# Substitutions in a minibinder against a RidA family protein

A loop tryptophan is the bulkiest residue of this site on the target, a RidA family protein. The site also includes several acidic side chains, a stretch of accessible backbone and a helix bearing leucines. The binder is a 70-residue minibinder.

Target sequence: MMERYDVGPRMSEMTVHNKVAYLSGQIPEDTSQDITGQTRQVLAEIDKLLALVASDRQHVLRAEVFLADIADFDGMNKAWDEWVVEGATPARATFEAKLAHAEWKVEIVITAAVP

Starting design: GKRTVQFNARNLEQLVDSVRRRARRLKGYDPPYAESGLTTEDIFDRLLEAALAEYEAQGGTARRVEIEIQ

Co-folded model of the target and the binder:
């Protein structure tokens, strides 16, 4: 059985199938903040979405981080390293990409296990 | 035809979060809203008003709220 969360006209915020949650790419709400601040906002939103399905940051399987500018790698990691749990870090890849809106410094795509 | 959006939440705080997420998505990716003069906050306020009305109409205990949008 597949479930959809926060269904909109063009996209759903999260889908779940076979105990795996797939999140839409998460972006910062307040884009006036620097890369570390924008990343903290994105990670906090991910926590909220995972909580909807009784998952959490320890159950993240795959993380794909897209940076508007790869020079922001260290600033993103400052927020990331605060967020991850020792011994339960996800499989992560980081890329540079032109994002859908110029003010976004980061977008993160998460796949997580649903316990 | 009618267009709808669906919010999944276990409580009021989660409903507000869901509405805020949807407002951002509409402004960011939905041409009627993205090409309008409405800000994300304008969209959020309109969605929240309708979502709360539906939530209350269902006794304030619904885990899924659906509303019509433009």
């Amino acid at each position: 059985m597949m479930e959809r969360y926060d269904v909109g006209p063009r996209m759903s915020e999260m889908t779940v199938h076979n105990k795996v949650a797939y999140l839409s790419g998460q972006i910062p709400e307040d884009t006036s903040q620097d890369i570390t601040g924008q990343t903290r906002q994105v990670l906090a939103e991910i926590d909220k979405l995972l909580a909807l399905v009784a998952s959490d940051r320890q159950h993240v399987l795959r993380a794909e981080v897209f940076l508007a500018d790869i020079a922001d790698f260290d600033g993103m990691n400052k927020a990331w390293d605060e967020w991850v749990v020792e011994g339960a870090t996800p499989a992560r890849a980081t890329f540079e990409a032109k994002l859908a809106h110029a003010e976004w410094k980061v977008e993160i795509v998460i796949t997580a296990a649903v316990p | 035809g009618k267009r709808t959006v669906q919010f999944n939440a276990r409580n009021l705080e989660q409903l507000v979060d869901s509405v805020r997420r949807r407002a951002r998505r509409l402004k960011g990716y939905d041409p009627p809203y993205a090409e309008s003069g409405l800000t994300t906050e304008d969209i959020f306020d309109r969605l929240l008003e309708a979502a709360l009305a539906e939530y209350e109409a269902q006794g304030g205990t619904a885990r899924r709220v659906e509303i019509e949008i433009q």

All structures and binding outcomes here are computed rather than measured. Each trial modifies the running best, initially the starting design, and is compared with it.

## Trial 1: R22Y

After R22Y, the binder likely binds about as before. In the binder's first helix, R22 hydrogen-bonds to the backbone of target D6 and M11 and rests against G8. Tyrosine only grazes target G8 and P9, while contacts along the binder's first strand rearrange. The arginine's hydrogen bonds appear replaceable, but the substitution is not kept.

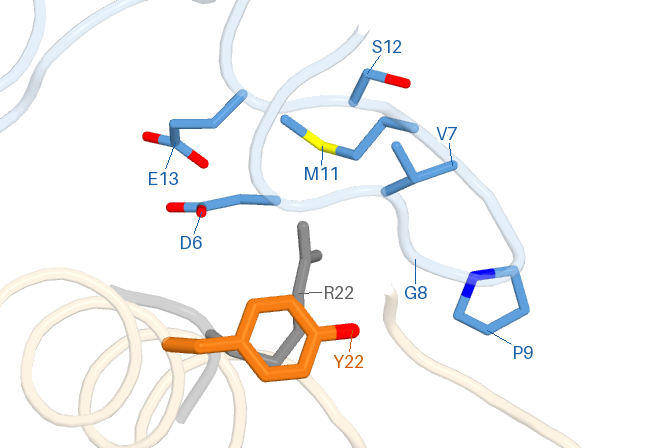
R22Y beside target D6, G8, P9 and M11, with the old side chain gray, the new one orange and target residues blue. Each close-up shows one of several predicted models, with close polar atoms joined by dashes; the description keeps to bonds found in a majority of the models.

## Trial 2: V5Q/Q6K

In the V5Q/Q6K variant, predicted binding is weaker than in the running best. On the binder's first strand, V5 lies against target P9, and Q6 pairs backbone to backbone with target V7. The variant cannot be placed reliably on the target, so neither substitution can be singled out. Both are dropped.

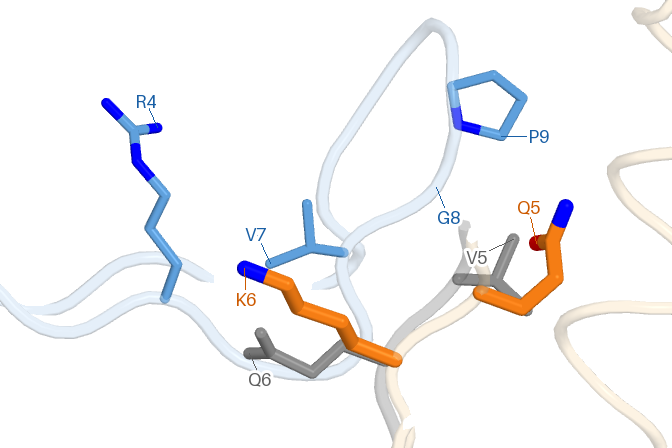
V5Q/Q6K near target R4, V7, G8 and P9.

## Trial 3: R21F

The R21F variant is predicted to lose affinity. Binder R21, in the first helix, forms salt bridges with target D6 and E45 and lies against E13 and L49. Phenylalanine cannot pair with carboxylates, which may explain the loss, although there is no dependable model of its contacts. R21 stays.

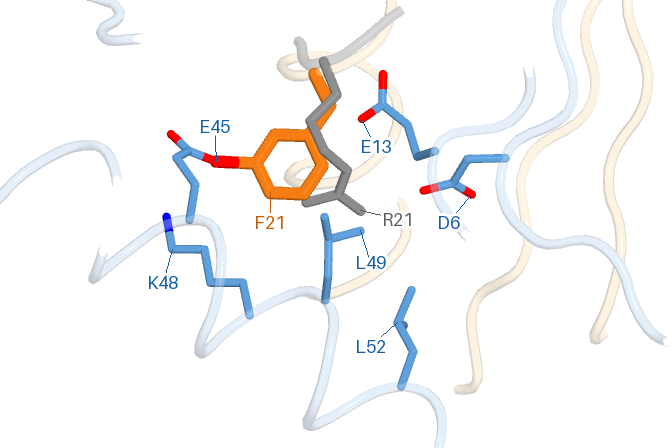
R21F among target D6, E13, E45 and L49.

## Trial 4: R25Y

With R25Y, the design is expected to be a looser binder than the running best. A helical turn beyond R21, binder R25 touches target M11, forms a salt bridge with E13 and hydrogen-bonds to the G25 backbone. The variant's placement is uncertain, so a poor fit of the rigid ring is only a possibility. R25 stays.

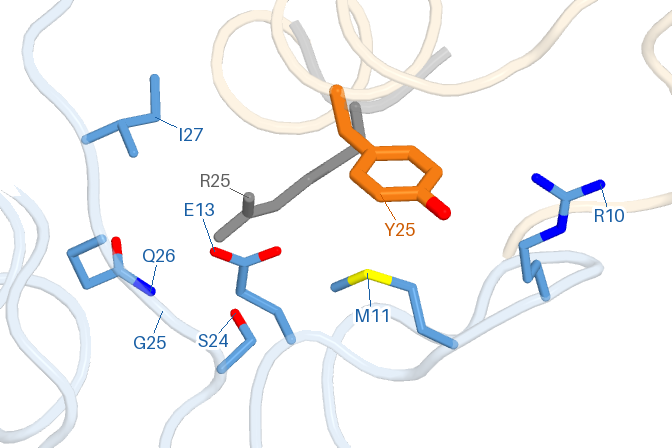
R25Y beside target M11, E13 and G25.

## Trial 5: R22M

Given R22M, predicted binding rises sharply. Methionine gives up the arginine's hydrogen bonds to the target backbone and lies along target D6, V7 and G8. A flexible, uncharged chain plausibly follows this loop better than either arginine or a stiff tyrosine ring.

Binder F7 also gains contact with target D6, binder V5 leaves target P9, and binder N8 loses its hydrogen bonds to target D6. These shifts also accompany R22Y without benefit, which points to the methionine's own packing. R22M becomes the running best.

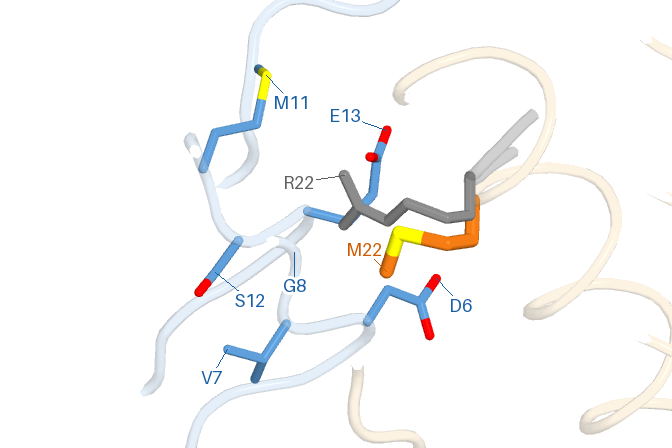
R22M alongside target D6, V7, G8 and M11.

## Trial 6: R21N

The R21N variant is predicted to associate less readily than the running best. Asparagine hydrogen-bonds to target E45, but the salt bridges to D6 and E45 disappear, as does packing against E13 and L49. Despite new contacts elsewhere, a short neutral amide seems a poor match for this acidic cluster. R21 is retained.

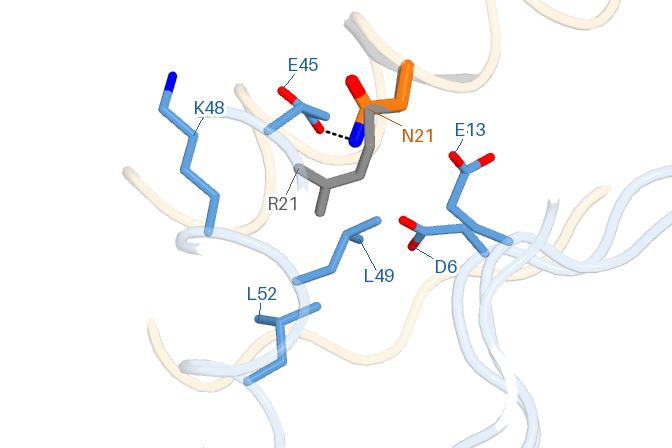
R21N with target D6, E13, E45 and L49.

## Trial 7: R10L

After R10L, the binder likely binds much as before. Binder R10 sits in a loop and leans on target L52, whereas leucine only brushes A51 and L52. The more hydrophobic side chain apparently buries too little surface to help, and it is not carried forward.

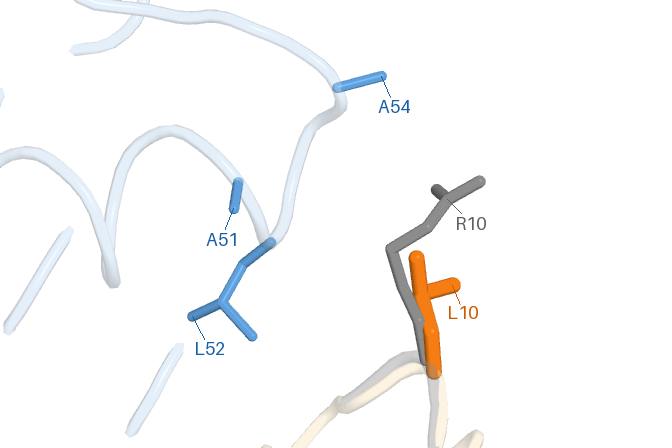
Binder R10L near target A51, L52 and A54.

## Trial 8: S18Y

In the S18Y variant, modelled binding is far weaker than in the running best. Binder S18, in the first helix, hydrogen-bonds to target D6. Tyrosine replaces that bond with packing against target D6 and L52, and binder F7 loses its contact with D6. The ring may crowd the carboxylate while depriving it of a polar partner. S18 stays.

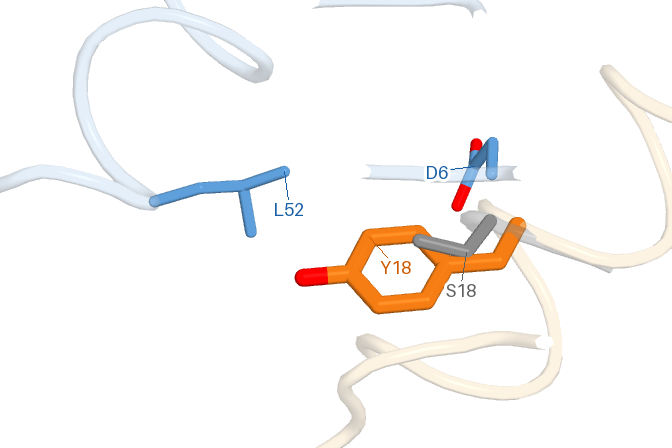
S18Y beside target D6 and L52.

## Trial 9: R3S/R10M

The R3S/R10M variant loses predicted affinity. Both positions lie in binder loops. Position 3 skims target P9 as either arginine or serine, while methionine at position 10 fails to maintain the contact with target L52. That loss, or reduced positive charge against an acidic site, could contribute, but the two substitutions cannot be separated here. Neither is kept.

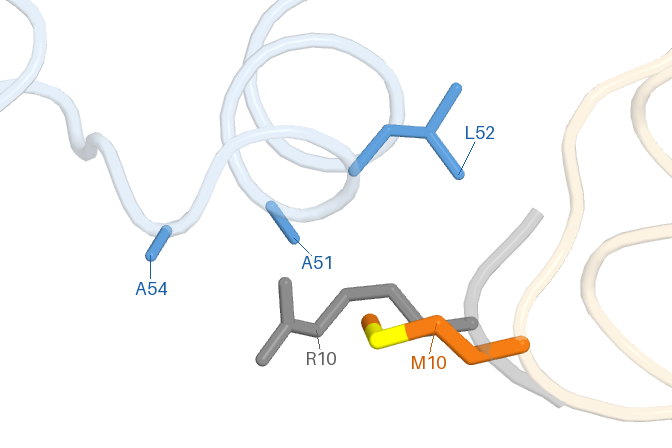
Binder R10M near target A51, L52 and A54.

## Trial 10: G28A

With G28A, the design is expected to bind about as tightly as the running best. Binder G28, late in the first helix, scarcely reaches target H101. Alanine makes a backbone hydrogen bond to H101 and touches W104, and binder Y29 gains contact with target A100 and W104. The added contacts bring no clear advantage, so the running best is unchanged.

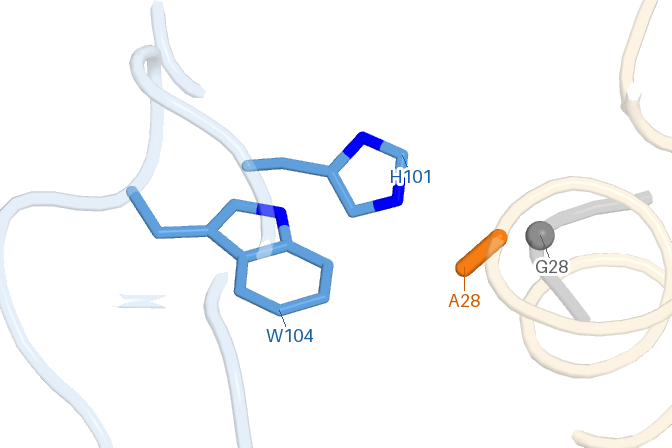
G28A beside target H101 and W104.

## Trial 11: F7W/R25I

Given F7W/R25I, computed binding drops steeply. On the binder's first strand, tryptophan rests on target D6 as phenylalanine does. Isoleucine at binder position 25 contacts target M11 and E13 but loses the salt bridge to E13 and the hydrogen bonds to S24 and the G25 backbone. The larger ring, the β-branched residue in a helix, or both could be responsible. Both substitutions are dropped.

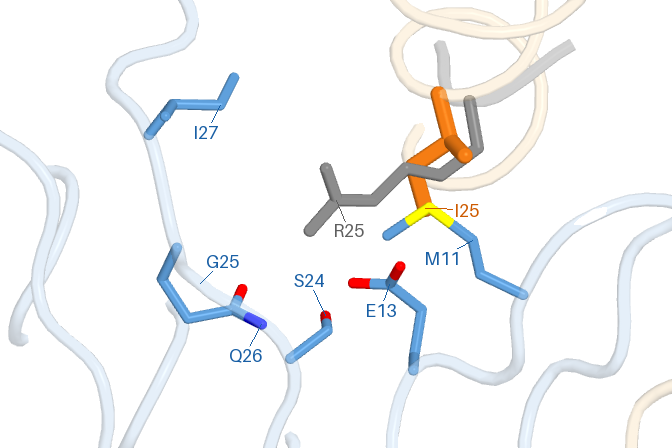
R25I among target M11, E13, S24 and G25.

## Trial 12: A9F/G28L

The A9F/G28L variant is predicted to associate more readily than the running best. Leucine at binder position 28 settles against target H101 and W104, whose rings offer a suitable surface for an aliphatic side chain. Binder loop position 9 only grazes target L52, before and after.

Elsewhere, binder N8 and Q14 gain hydrogen bonds to the backbone of target R4 and A51, respectively, while binder D17 loses its salt bridge to target K48. The leucine's packing is the more visible change, but credit belongs to the pair. Both join R22M in the running best.

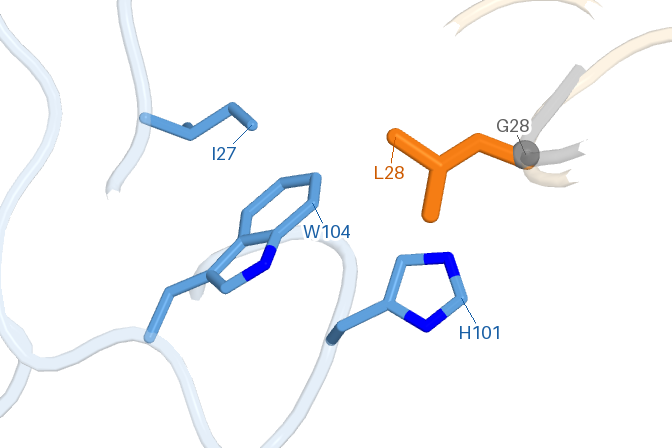
G28L with target I27, H101 and W104.

## Trial 13: Y29F

After Y29F, the binder likely binds about as well as before. This helix position keeps its backbone hydrogen bond to target R10, while the ring's contact moves from target M11 to W104. The hydroxyl appears unnecessary, but the substitution is not adopted.

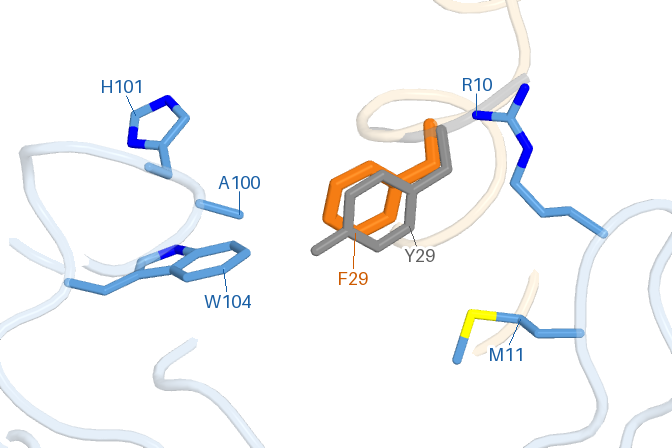
Y29F near target R10, M11 and W104.

## Trial 14: R21Q

In the R21Q variant, predicted binding is weaker than in the running best. Glutamine hydrogen-bonds to target E13 and Q26 but gives up the salt bridges to D6 and E45 and the contact with L49. Phenylalanine, asparagine and glutamine all fall short here, suggesting a need for arginine's positive charge and reach. R21 stays.

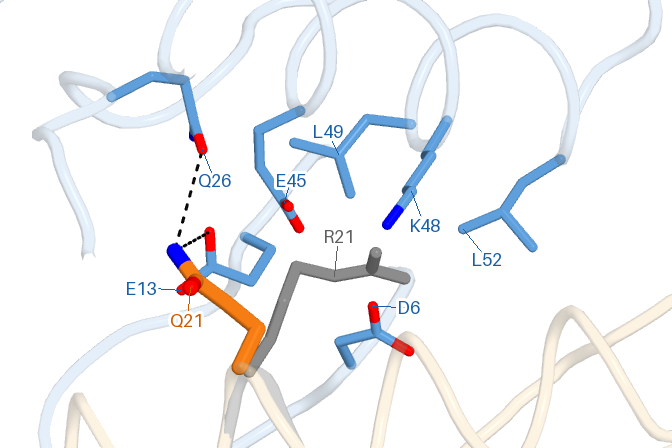
R21Q among target D6, E13, Q26 and E45.

## Trial 15: Q6K

The Q6K variant roughly keeps its predicted affinity. Lysine preserves both the backbone pairing and the packing with target V7, as suits a contact that relies on the main chain. This hints that V5Q is the liability in trial 2, although the surrounding design differs. Q6K is not kept.

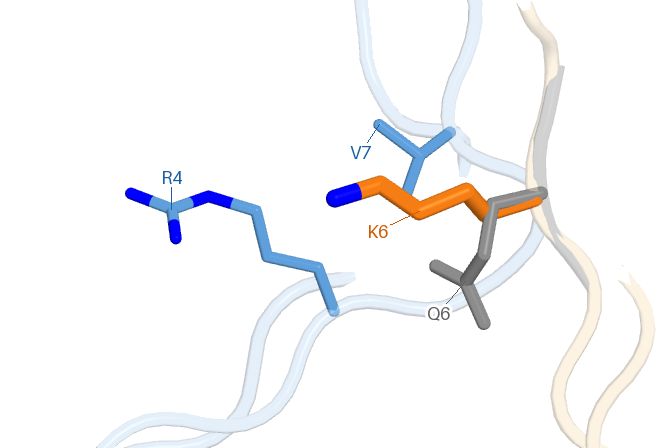
Q6K beside target R4 and V7.

## Trial 16: F9L

With F9L, the design is expected to bind more loosely than the running best. Binder F9 only brushes target L52, and leucine has no consistent target contact. Binder R10 also leaves target L52, binder Q14 loses its bond to target A51, and binder R20 comes near the like-charged target K48. The phenylalanine may act indirectly by positioning its loop, and it is retained.

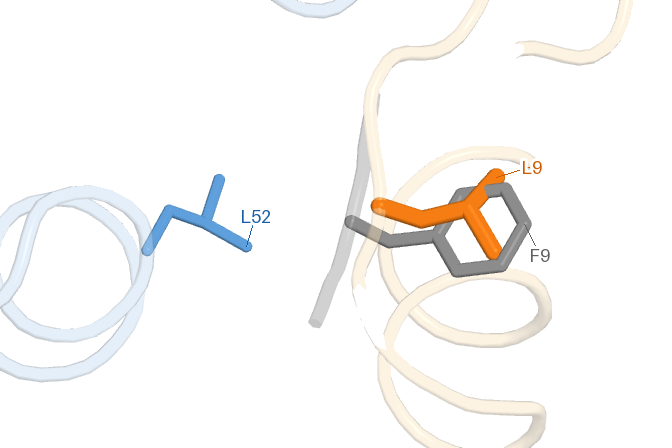
F9L near target L52.

## Trial 17: R25M

Given R25M, predicted binding stays about level. Methionine lies against target M11 and E13 without arginine's salt bridge or hydrogen bonds, so those polar contacts seem dispensable. Set beside the tyrosine and isoleucine variants, this suggests that a long, flexible chain matters more than charge, though the isoleucine result is confounded by F7W. R25 remains.

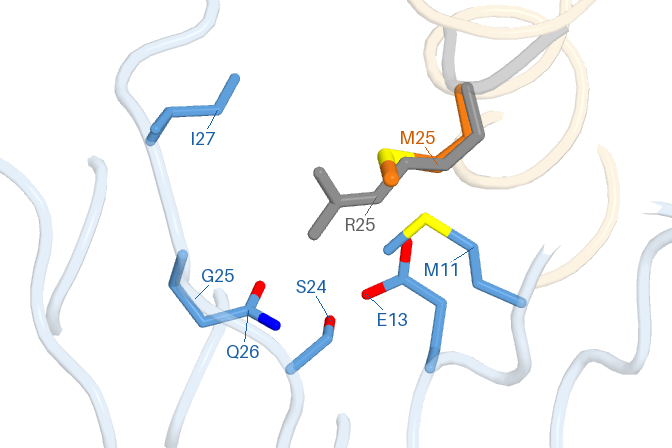
R25M with target M11, E13, S24 and G25.

## Trial 18: Y29V

The Y29V variant is predicted to associate more readily than the running best. Valine keeps the backbone hydrogen bond to target R10 and the contact with M11, and adds packing against target R10. A compact side chain may fit this loop more closely than either aromatic ring.

Meanwhile, binder D17 regains its salt bridge to target K48 but approaches the like-charged E45, and binder L26 leaves target P9. Y29V is carried forward.

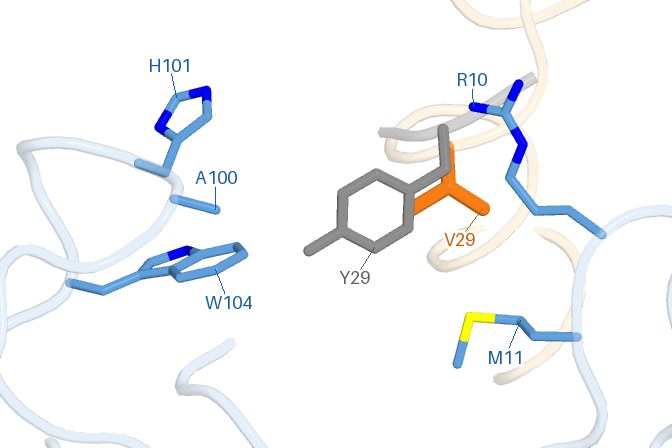
Y29V beside target R10, M11 and W104.

## The overall best design

The best design carries A9F/R22M/G28L/Y29V. It is predicted to bind far better than the starting design, and its interface is modelled with confidence.

Final sequence: GKRTVQFNFRNLEQLVDSVRRMARRLKLVDPPYAESGLTTEDIFDRLLEAALAEYEAQGGTARRVEIEIQ

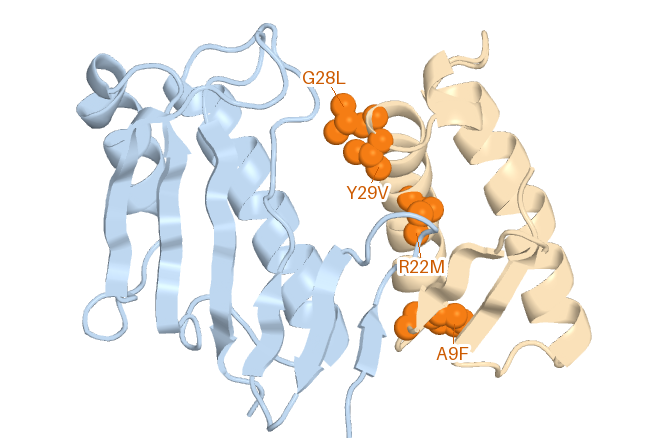
The whole final complex, with the target pale blue, the binder pale orange and side chains that differ from the start shown as orange spheres.

## What this target wants from a binder

The predictions favor a helix that meets the target's acidic residues with charged and polar side chains. Binder position 21 prefers arginine, bridging target D6 and E45, and position 18 suits a small hydrogen-bond donor to D6. Binder R24 pairs with target E29 and E45, though its importance is untested. Position 25 accepts a long, flexible arginine or methionine against target M11 and E13.

Around this center, the predictions favor nonpolar packing: methionine at binder position 22 along target D6 to G8, and valine at 29 against target R10 and M11. Leucine at 28, against target I27, H101 and W104, is favored together with phenylalanine at 9. The binder's first strand adds backbone pairing with target V7, with either glutamine or lysine at position 6.

The predictions disfavor neutral replacements at binder position 21, tyrosine at 18 or 25, and leucine in place of F9, along with the combinations V5Q/Q6K, R3S/R10M and especially F7W/R25I.